An arginine on a strand of octopus profilin lay at the heart of the site, where all the antigen-binding loops of a designed nanobody converged. Beside it were a hydrophobic patch and a helix rich in acidic residues.

The target, profilin: MENPLMILQEILMKTQHVQQAAIVDARSNMVKASSIGFTLDYEALANFQFAFKNPMLIRERGLEYNKMLYTVVRAEPDVVYAKLDKRGIVLVKTNTFIVVATYIEGMYPSVCVEAVERLADYLKFKNK

The starting binder: QVQLVESGGGLVQAGGSLRLSCAASGRTLSRLDTGWFRQAPGKERESVAAIKRSDGSTHYADSVKGRFTISRDNSKNTVYLQMNSLKPEDTAVYYCAATYFEFTELTEEISYWGQGTQVTVSS

Backbone model:
């Protein structure tokens, strides 16, 4: 990935339906790019990895992020969508990256999810 | 931006058959749960049939089980509703629906709606 911050801004943030976003190395959990002020600590990244490995369990238990428990509304080995009231978190895993995005009240969840899915499709097309 | 365009509605006699089509553009249907809702005059919009993106499993409202069949053709990016043994009670505007989330009977969980196609079943 040649310019991860530019890709994050152009594909995700420009939609105005993504509150915060990050592109994370799927193997090391190193944050390659993030929106301003978006901090993903070790526990959050470990929980995301657990969710991808355990989609059936996370659908039942929910996804903990930032001390809040989100209801998981879709979980597959490479996709986790979770919501809590009018806020949500979208996780998509490619071969080399995890794309993370959040939305809040006033944002359209479908636009957020579509943007993340399109970014993930672009990365998968580039064998990343 | 996903666009859904329904076709195949019309007037049919009771006991007859009709096939609705929903052509999608802007995204492949393999990335979406899809289905059909219907709304009769003066009634709330209700779920009719759904097909899941993950495994292609189907779900039907009790009122249409055994008579309606939902199917998907990914090569044409189209979902279909085959309606057999039609009854006057099936008269409604039929809406194609799609979501990135799990397809449910709750209309607020739907991401995209078509404009609808009228189905009228005469006795």
């Amino acid at each position: 990935m040649e310019n991860p911050l530019m890709i994050l801004q152009e594909i995700l943030m420009k939609t105005q339906h993504v509150q915060q976003a990050a592109i994370v190395d799927a193997r090391s959990n190193m944050v390659k790019a993030s929106s301003i002020g978006f901090t993903l600590d070790y526990e959050a990244l470990a929980n995301f990895q657990f969710a991808f490995k355990n989609p059936m369990l996370i659908r039942e238990r929910g996804l903990e992020y930032n001390k809040m428990l989100y209801t998981v509304v879709r979980a597959e080995p490479d996709v986790v969508y979770a919501k809590l009231d009018k806020r949500g978190i979208v996780l998509v895993k490619t071969n080399t990256f995890i794309v993370v995005a959040t939305y809040i009240e006033g944002m359209y969840p479908s636009v957020c999810v579509e943007a993340v899915e399109r970014l993930a499709d672009y990365l998968k097309f580039k064998n990343k | 931006q996903v666009q859904l365009v329904e076709s195949g509605g019309g007037l049919v006699q009771a006991g007859g058959s009709l096939r609705l089509s929903c052509a999608a553009s802007g995204r492949t249907l393999s990335r979406l749960d899809t289905g059909w809702f219907r709304q009769a005059p003066g009634k709330e919009r209700e779920s009719v049939a759904a097909i899941k993106r993950s495994d292609g499993s189907t779900h039907y409202a009790d009122s249409v089980k055994g008579r309606f069949t939902i199917s998907r053709d990914n090569s044409k990016n189209t979902v279909y509703l085959q309606m057999n043994s039609l009854k006057p009670e099936d008269t409604a505007v039929y809406y194609c629906a799609a979501t990135y989330f799990e397809f449910t009977e709750l209309t607020e969980e739907i991401s995209y709606w078509g404009q609808g196609t009228q189905v009228t079943v005469s006795s």

Every structure and outcome here came from comparing computed models, with nothing measured. Numbering runs sequentially along each chain, not by an antibody scheme.

That arginine, target R74, initially formed a salt bridge with binder D33 and backbone hydrogen bonds with binder Y100 and F101. Binder F101 also rested against target V73, Y81, P109 and V113. Each candidate carried substitutions in the binder and was compared with its parent, the incumbent, meaning the best design so far.

## Candidate 1: R27Y and R53N

In CDR1, R27 formed salt bridges with target E117 and D121. In CDR2, R53 lay against target R74 and paired with E76 and E117. With R27Y and R53N applied, binding was predicted to weaken. No reliable pose emerged. Losing charge pairs may have mattered, but neither substitution could be blamed separately.

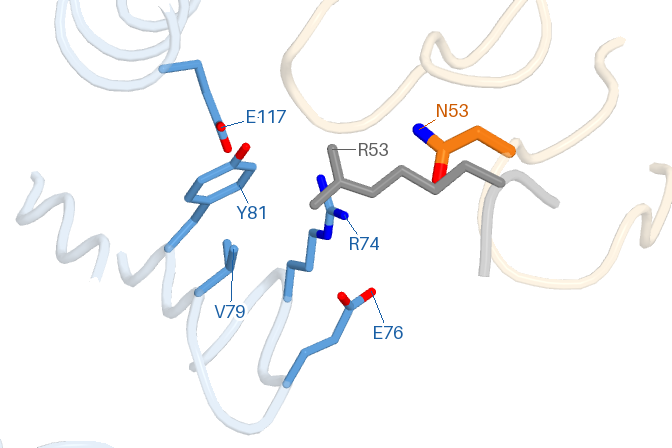
R53N, with the old side chain gray, the new one orange, and target R74, E76, V79, Y81 and E117 blue. Dashes in these pictures mark polar contacts in a single prediction; some don't hold up in repeat predictions, and the text doesn't count them.

## Candidate 2: R27Q

R27Q alone replaced the arginine that reached target E117 and D121. Predicted affinity decreased relative to the incumbent. The new contacts were uncertain, but neutral glutamine probably could not supply the attraction that arginine offered the acidic helix.

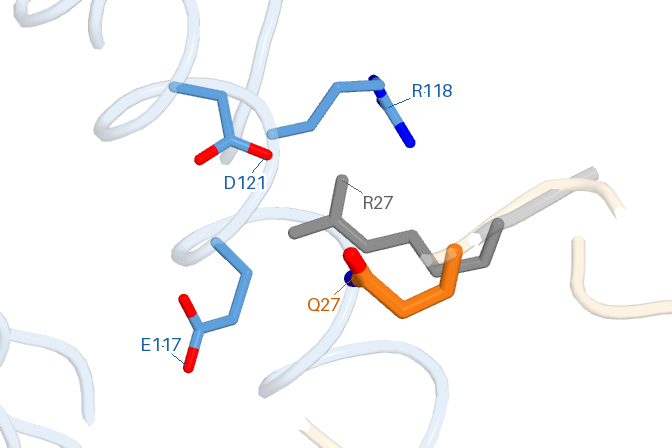
R27Q beside target E117, R118 and D121.

## Candidate 3: R31K

R31K exchanged another CDR1 arginine, paired with target E117, for lysine. For predicted binding the substitution was about neutral, and it was not kept. K31 preserved the salt bridge but approached the like charge of target K124, while binder R53 lost its bridge to E117. Either positive side chain seemed to serve.

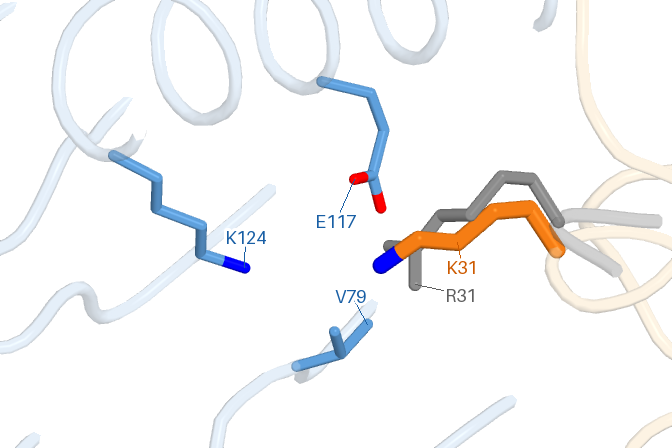
R31K with target V79, E117 and K124.

## Candidate 4: R53D

R53D reversed the charge of the residue touching target R74, E76 and E117. The modelled complex held about as tightly as the incumbent, which stayed in place.

D53 sat near the like charge of target E76. Binder R27 and Y100 lost contact with E117, and F101 lost its backbone bond to R74. However, binder R31 gained a backbone hydrogen bond to target R74, a salt bridge with D78 and packing against V79. These gains may have offset the losses: an unchanged outcome can conceal a rearranged interface.

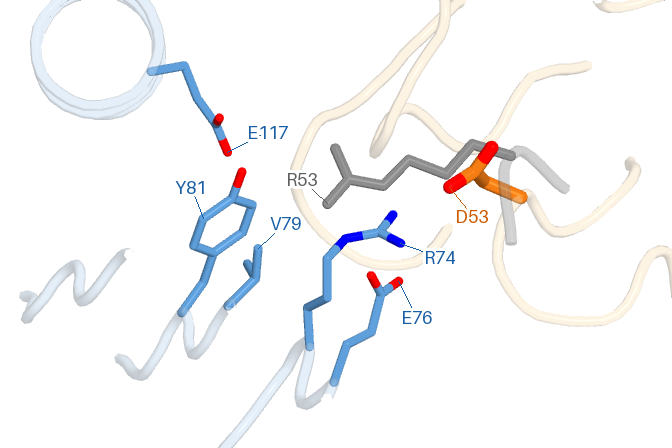
R53D among target R74, E76, V79, Y81 and E117.

## Candidate 5: Y100L and E102N

In CDR3, Y100 made a backbone hydrogen bond to target R74 and lay across V113, E114 and E117, while E102 paired with target R59. With Y100L and E102N, the binder was predicted to hold far more loosely. It could not be placed with confidence. A broad aromatic surface and a charge had disappeared together, and either loss could have contributed.

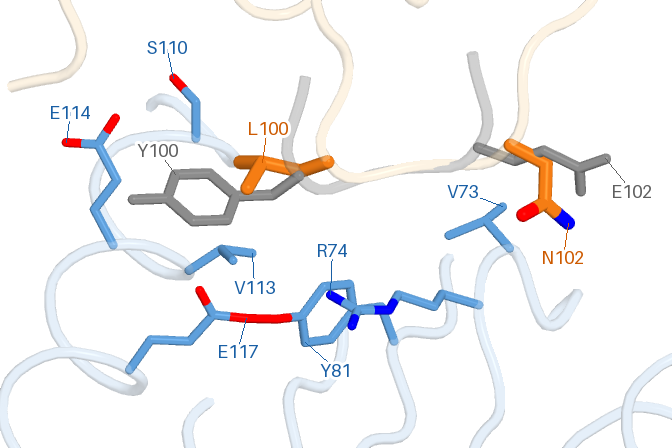
Y100L and E102N with target V73, R74, Y81, S110, V113, E114 and E117.

## Candidate 6: R53N and S111N

R53N again replaced the arginine contacting target R74, E76 and E117, while S111N altered a CDR3 serine that grazed target S110. Here the pair lowered predicted binding. No dependable pose showed why. R53N had now appeared in two poorer candidates, but never alone, so its share remained unknown.

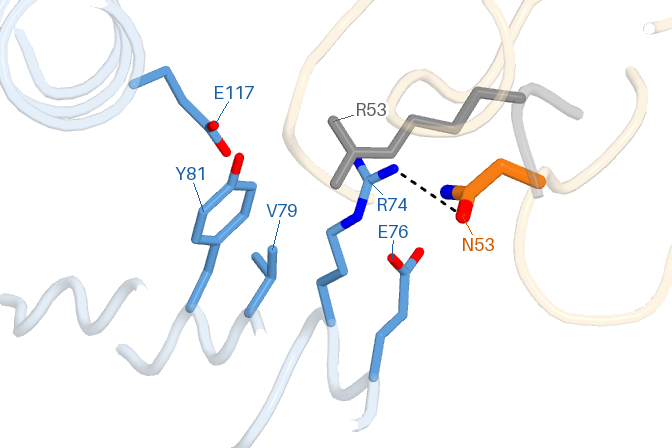
R53N near target R74, E76, V79, Y81 and E117.

## Candidate 7: E102M

E102M put an uncharged side chain of similar length in place of the glutamate paired with target R59. With this substitution, the hold on the target was expected to weaken. The pose was unresolved, but methionine cannot form a salt bridge. A preference for negative charge here would also fit the candidate containing E102N.

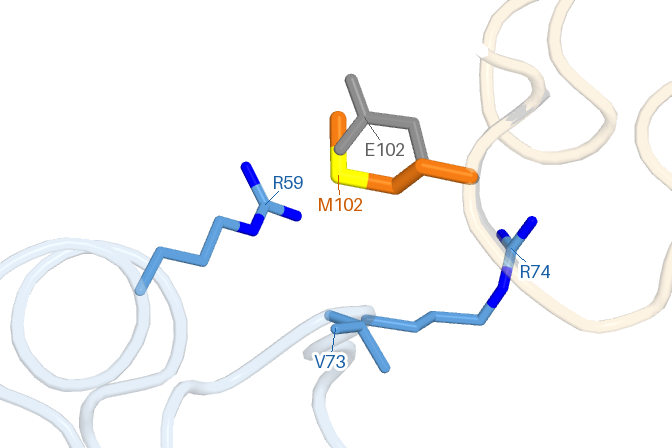
E102M beside target R59, V73 and R74.

## Candidate 8: K52S

K52S shortened a CDR2 lysine that had no consistent contact with the target. Computed affinity increased, and this candidate became the incumbent.

S52 made no lasting contact either. Elsewhere, binder R31 gained a salt bridge with target D121, Y100 settled against target S110, and E102 against target R74, although F101 lost its packing on V113. Removing a long, charged side chain may have let the neighbouring loops seat better.

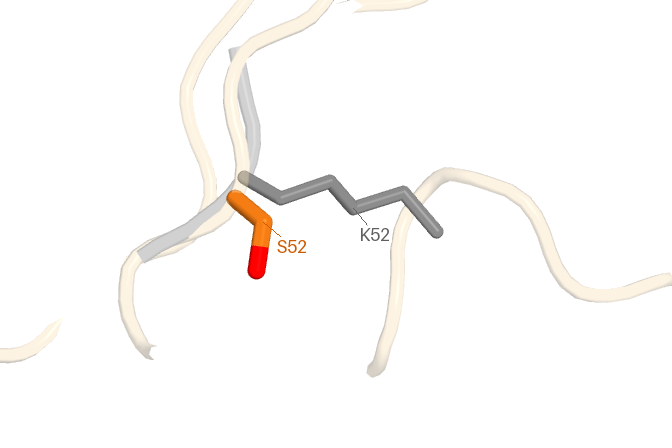
K52S, with no target residue near enough to draw.

## Candidate 9: F103W

F103W enlarged a CDR3 ring that lacked a regular partner on the target. The substitution was predicted to benefit binding and was carried forward. W103 also lacked such a partner, so the contacts did not explain the gain.

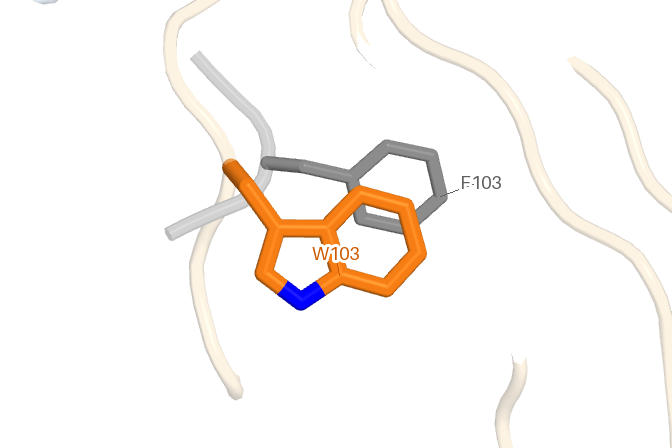
F103W, with no target residue within drawing range.

## Candidate 10: T28S and L32F

T28S and L32F changed CDR1 residues that did not consistently touch profilin. The modelled complex bound more tightly than the incumbent, and both were kept. Neither new residue engaged the target persistently. An effect on loop shape was conceivable, but neither substitution could be credited alone.

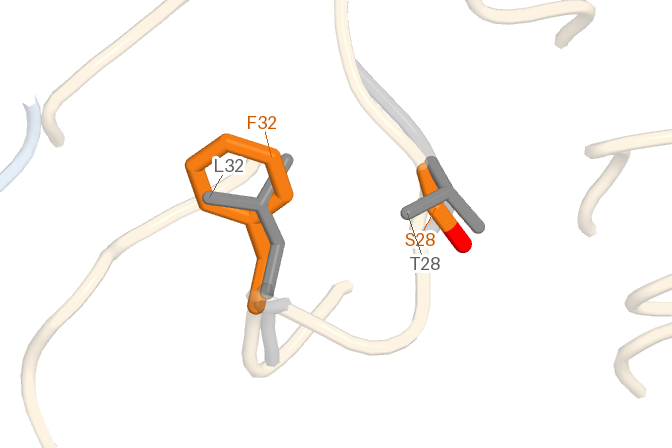
T28S and L32F, with no target residue close enough to appear.

## Candidate 11: R53I and S54N

R53I removed the arginine contacting target R74, E76 and E117, and S54N enlarged its neighbour, which brushed E76. This binder was predicted to hold the target much more loosely.

The pose shifted, leaving I53 against target R74 without salt bridges and N54 just reaching V73. Binder S30 and R31 gained backbone hydrogen bonds to R74, but R31 now sat near that like charge and lost target D121. Binder D33 lost its bridge to R74. The pair seemed to have disrupted the wider charge network.

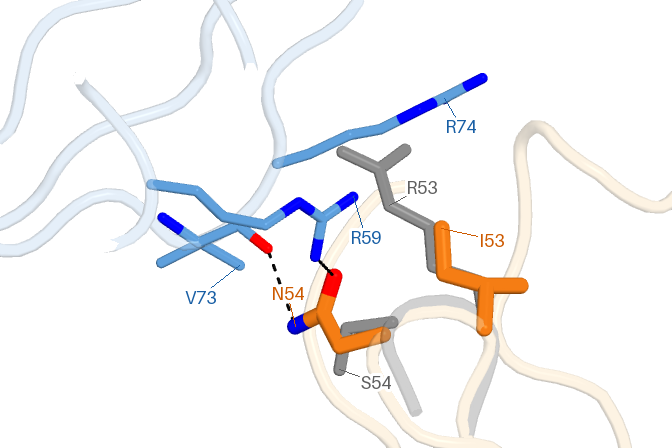
R53I and S54N with target R59, V73 and R74, the old binder laid onto the new pose.

## Candidate 12: S54W and S111N

S54W and S111N replaced serines in glancing contact with target E76 and S110, respectively. Here the substitutions sharply lowered predicted binding. No trustworthy pose was found. Tryptophan might have crowded the interface, but S111N had also featured in an earlier poorer candidate and could not be cleared.

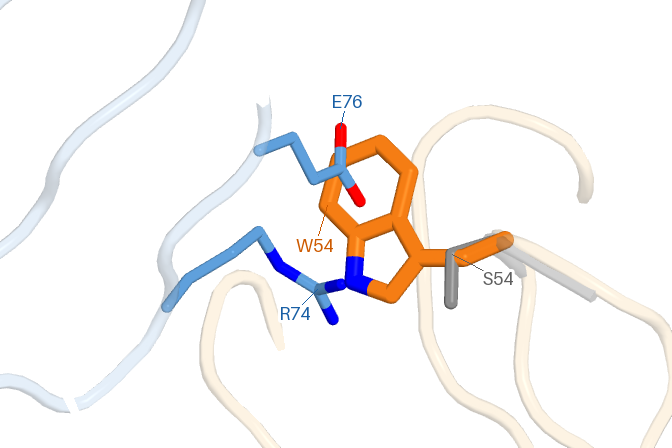
S54W near target R74 and E76, the variant laid onto the earlier design's pose.

## Candidate 13: D33Y

D33Y replaced the CDR1 aspartate paired with target R74. Once it was applied, binding was expected to weaken greatly. The new arrangement was uncertain, but a bulky, neutral ring probably suited the central arginine less well than a compact carboxylate.

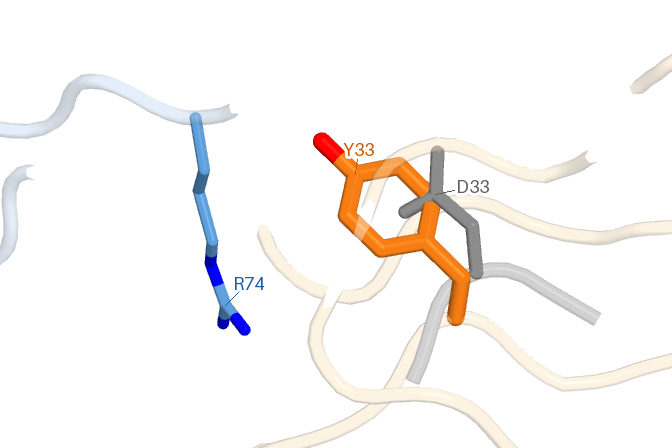
D33Y beside target R74.

## Candidate 14: E109D

E109D shortened a CDR3 glutamate that lay against target K83 and formed a salt bridge with it. Predicted affinity rose, making this the new incumbent. D109 kept the bridge without the packing. With one fewer methylene group, aspartate may have held the same charge pair at a smaller cost in flexibility.

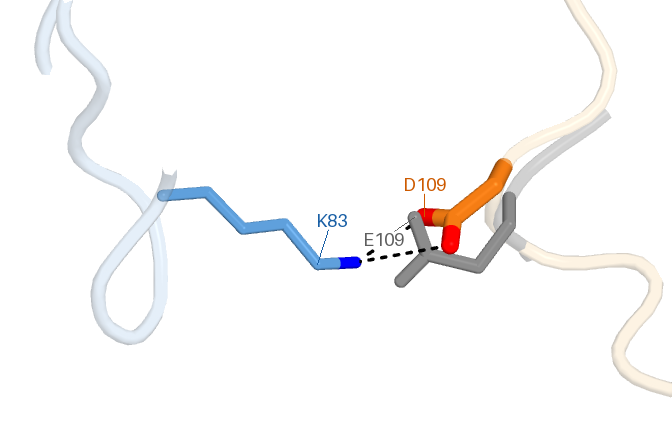
E109D beside target K83.

## Candidate 15: R53Q

R53Q put a neutral amide where arginine had met target R74, E76 and E117. For predicted binding this was highly detrimental.

Q53 still lay against R74 but made no salt bridges. Binder Y100 lost its packing on target S110, and E102 lost its packing on R59 and its backbone bond with V73. New bridges from binder R27 to target E114 and D121, and a backbone bond from R31 to R74, apparently did not compensate. Since R53D had been tolerated in an earlier incumbent, the cost probably depended on how the surrounding loops resettled as well as on charge.

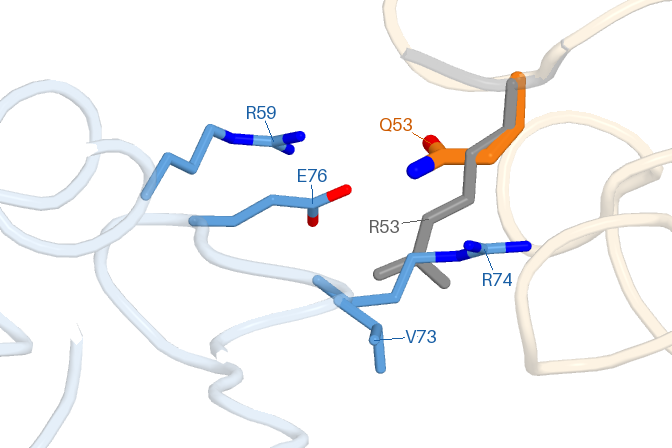
R53Q with target R59, V73, R74 and E76, the old binder laid onto the new pose.

## Candidate 16: R31Y

R31Y replaced the arginine that now bridged target E117 and D121. The complex was predicted to bind far less tightly than the incumbent. Its geometry remained unclear, but the earlier tolerance of lysine suggested that this position needed a flexible, positive side chain facing the acidic helix.

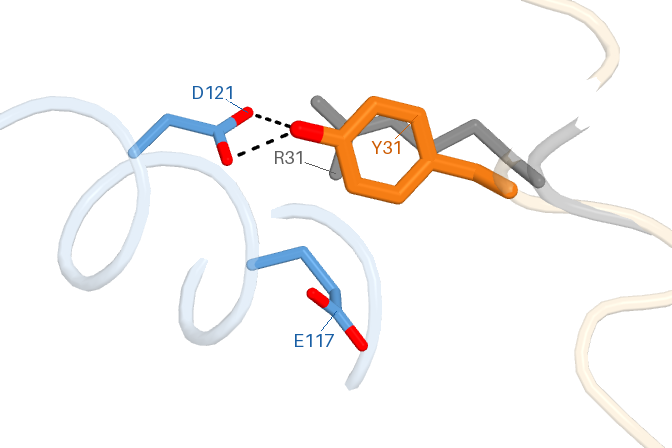
R31Y with target E117 and D121.

## Candidate 17: D109R

D109R reversed the charge paired with target K83. The resulting binder was computed to hold profilin far more loosely. No pose was convincing. Glutamate and aspartate had both paired with this lysine, so repulsion was a likely cause, perhaps compounded by arginine's size.

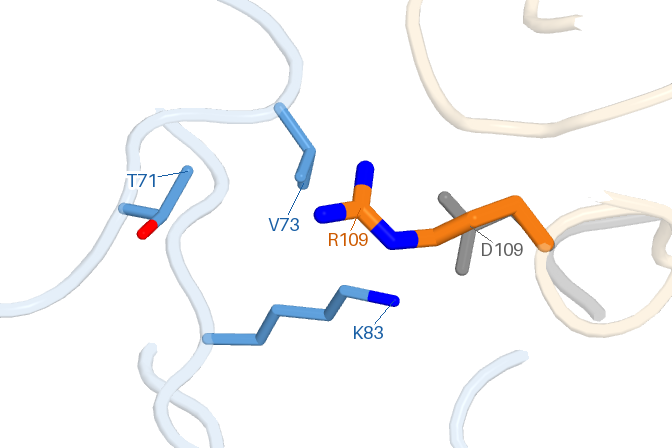
D109R near target T71, V73 and K83, the variant laid onto the earlier design's pose.

## The resulting design

The best design was candidate 14, which carried T28S, L32F, K52S, F103W and E109D. Its predicted binding was far better than that of the start, and its interface was modelled with confidence.

Its sequence: QVQLVESGGGLVQAGGSLRLSCAASGRSLSRFDTGWFRQAPGKERESVAAISRSDGSTHYADSVKGRFTISRDNSKNTVYLQMNSLKPEDTAVYYCAATYFEWTELTEDISYWGQGTQVTVSS

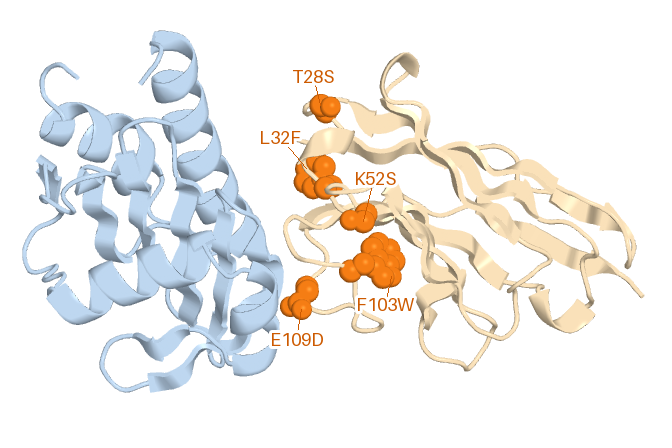
The whole final complex, with profilin pale blue, the binder pale orange and the side chains that differ from the start as orange spheres.

## What the predictions favored

The predictions favored a binder that answered each charged region of profilin. Positive side chains at binder positions 27 and 31 faced the helix bearing target E117 and D121. Acids met the target's basic residues: D33 at R74, E102 at R59, and E108 and D109 at K83, with the shorter acid preferred at 109. Arginine remained the best-supported choice at binder position 53, bridging target E76 and E117, although aspartate had matched it in the starting design.

Aromatic residues supplied much of the packing. Binder Y100 lay along the target helix and F101 against target V73 and Y81, both with backbone hydrogen bonds to R74, while binder Y112 hydrogen-bonded to target E114. None of these was tested alone.

Most gains came from outside the direct contacts: serine at binder position 52, tryptophan at 103, and serine at 28 together with phenylalanine at 32. The predictions thus favored preserving the charged and aromatic contacts while varying their neighbours. They argued against neutralizing binder positions 27, 53 or 102, putting tyrosine at 31 or 33, enlarging 54 and 111 together, or setting a positive charge opposite target K83.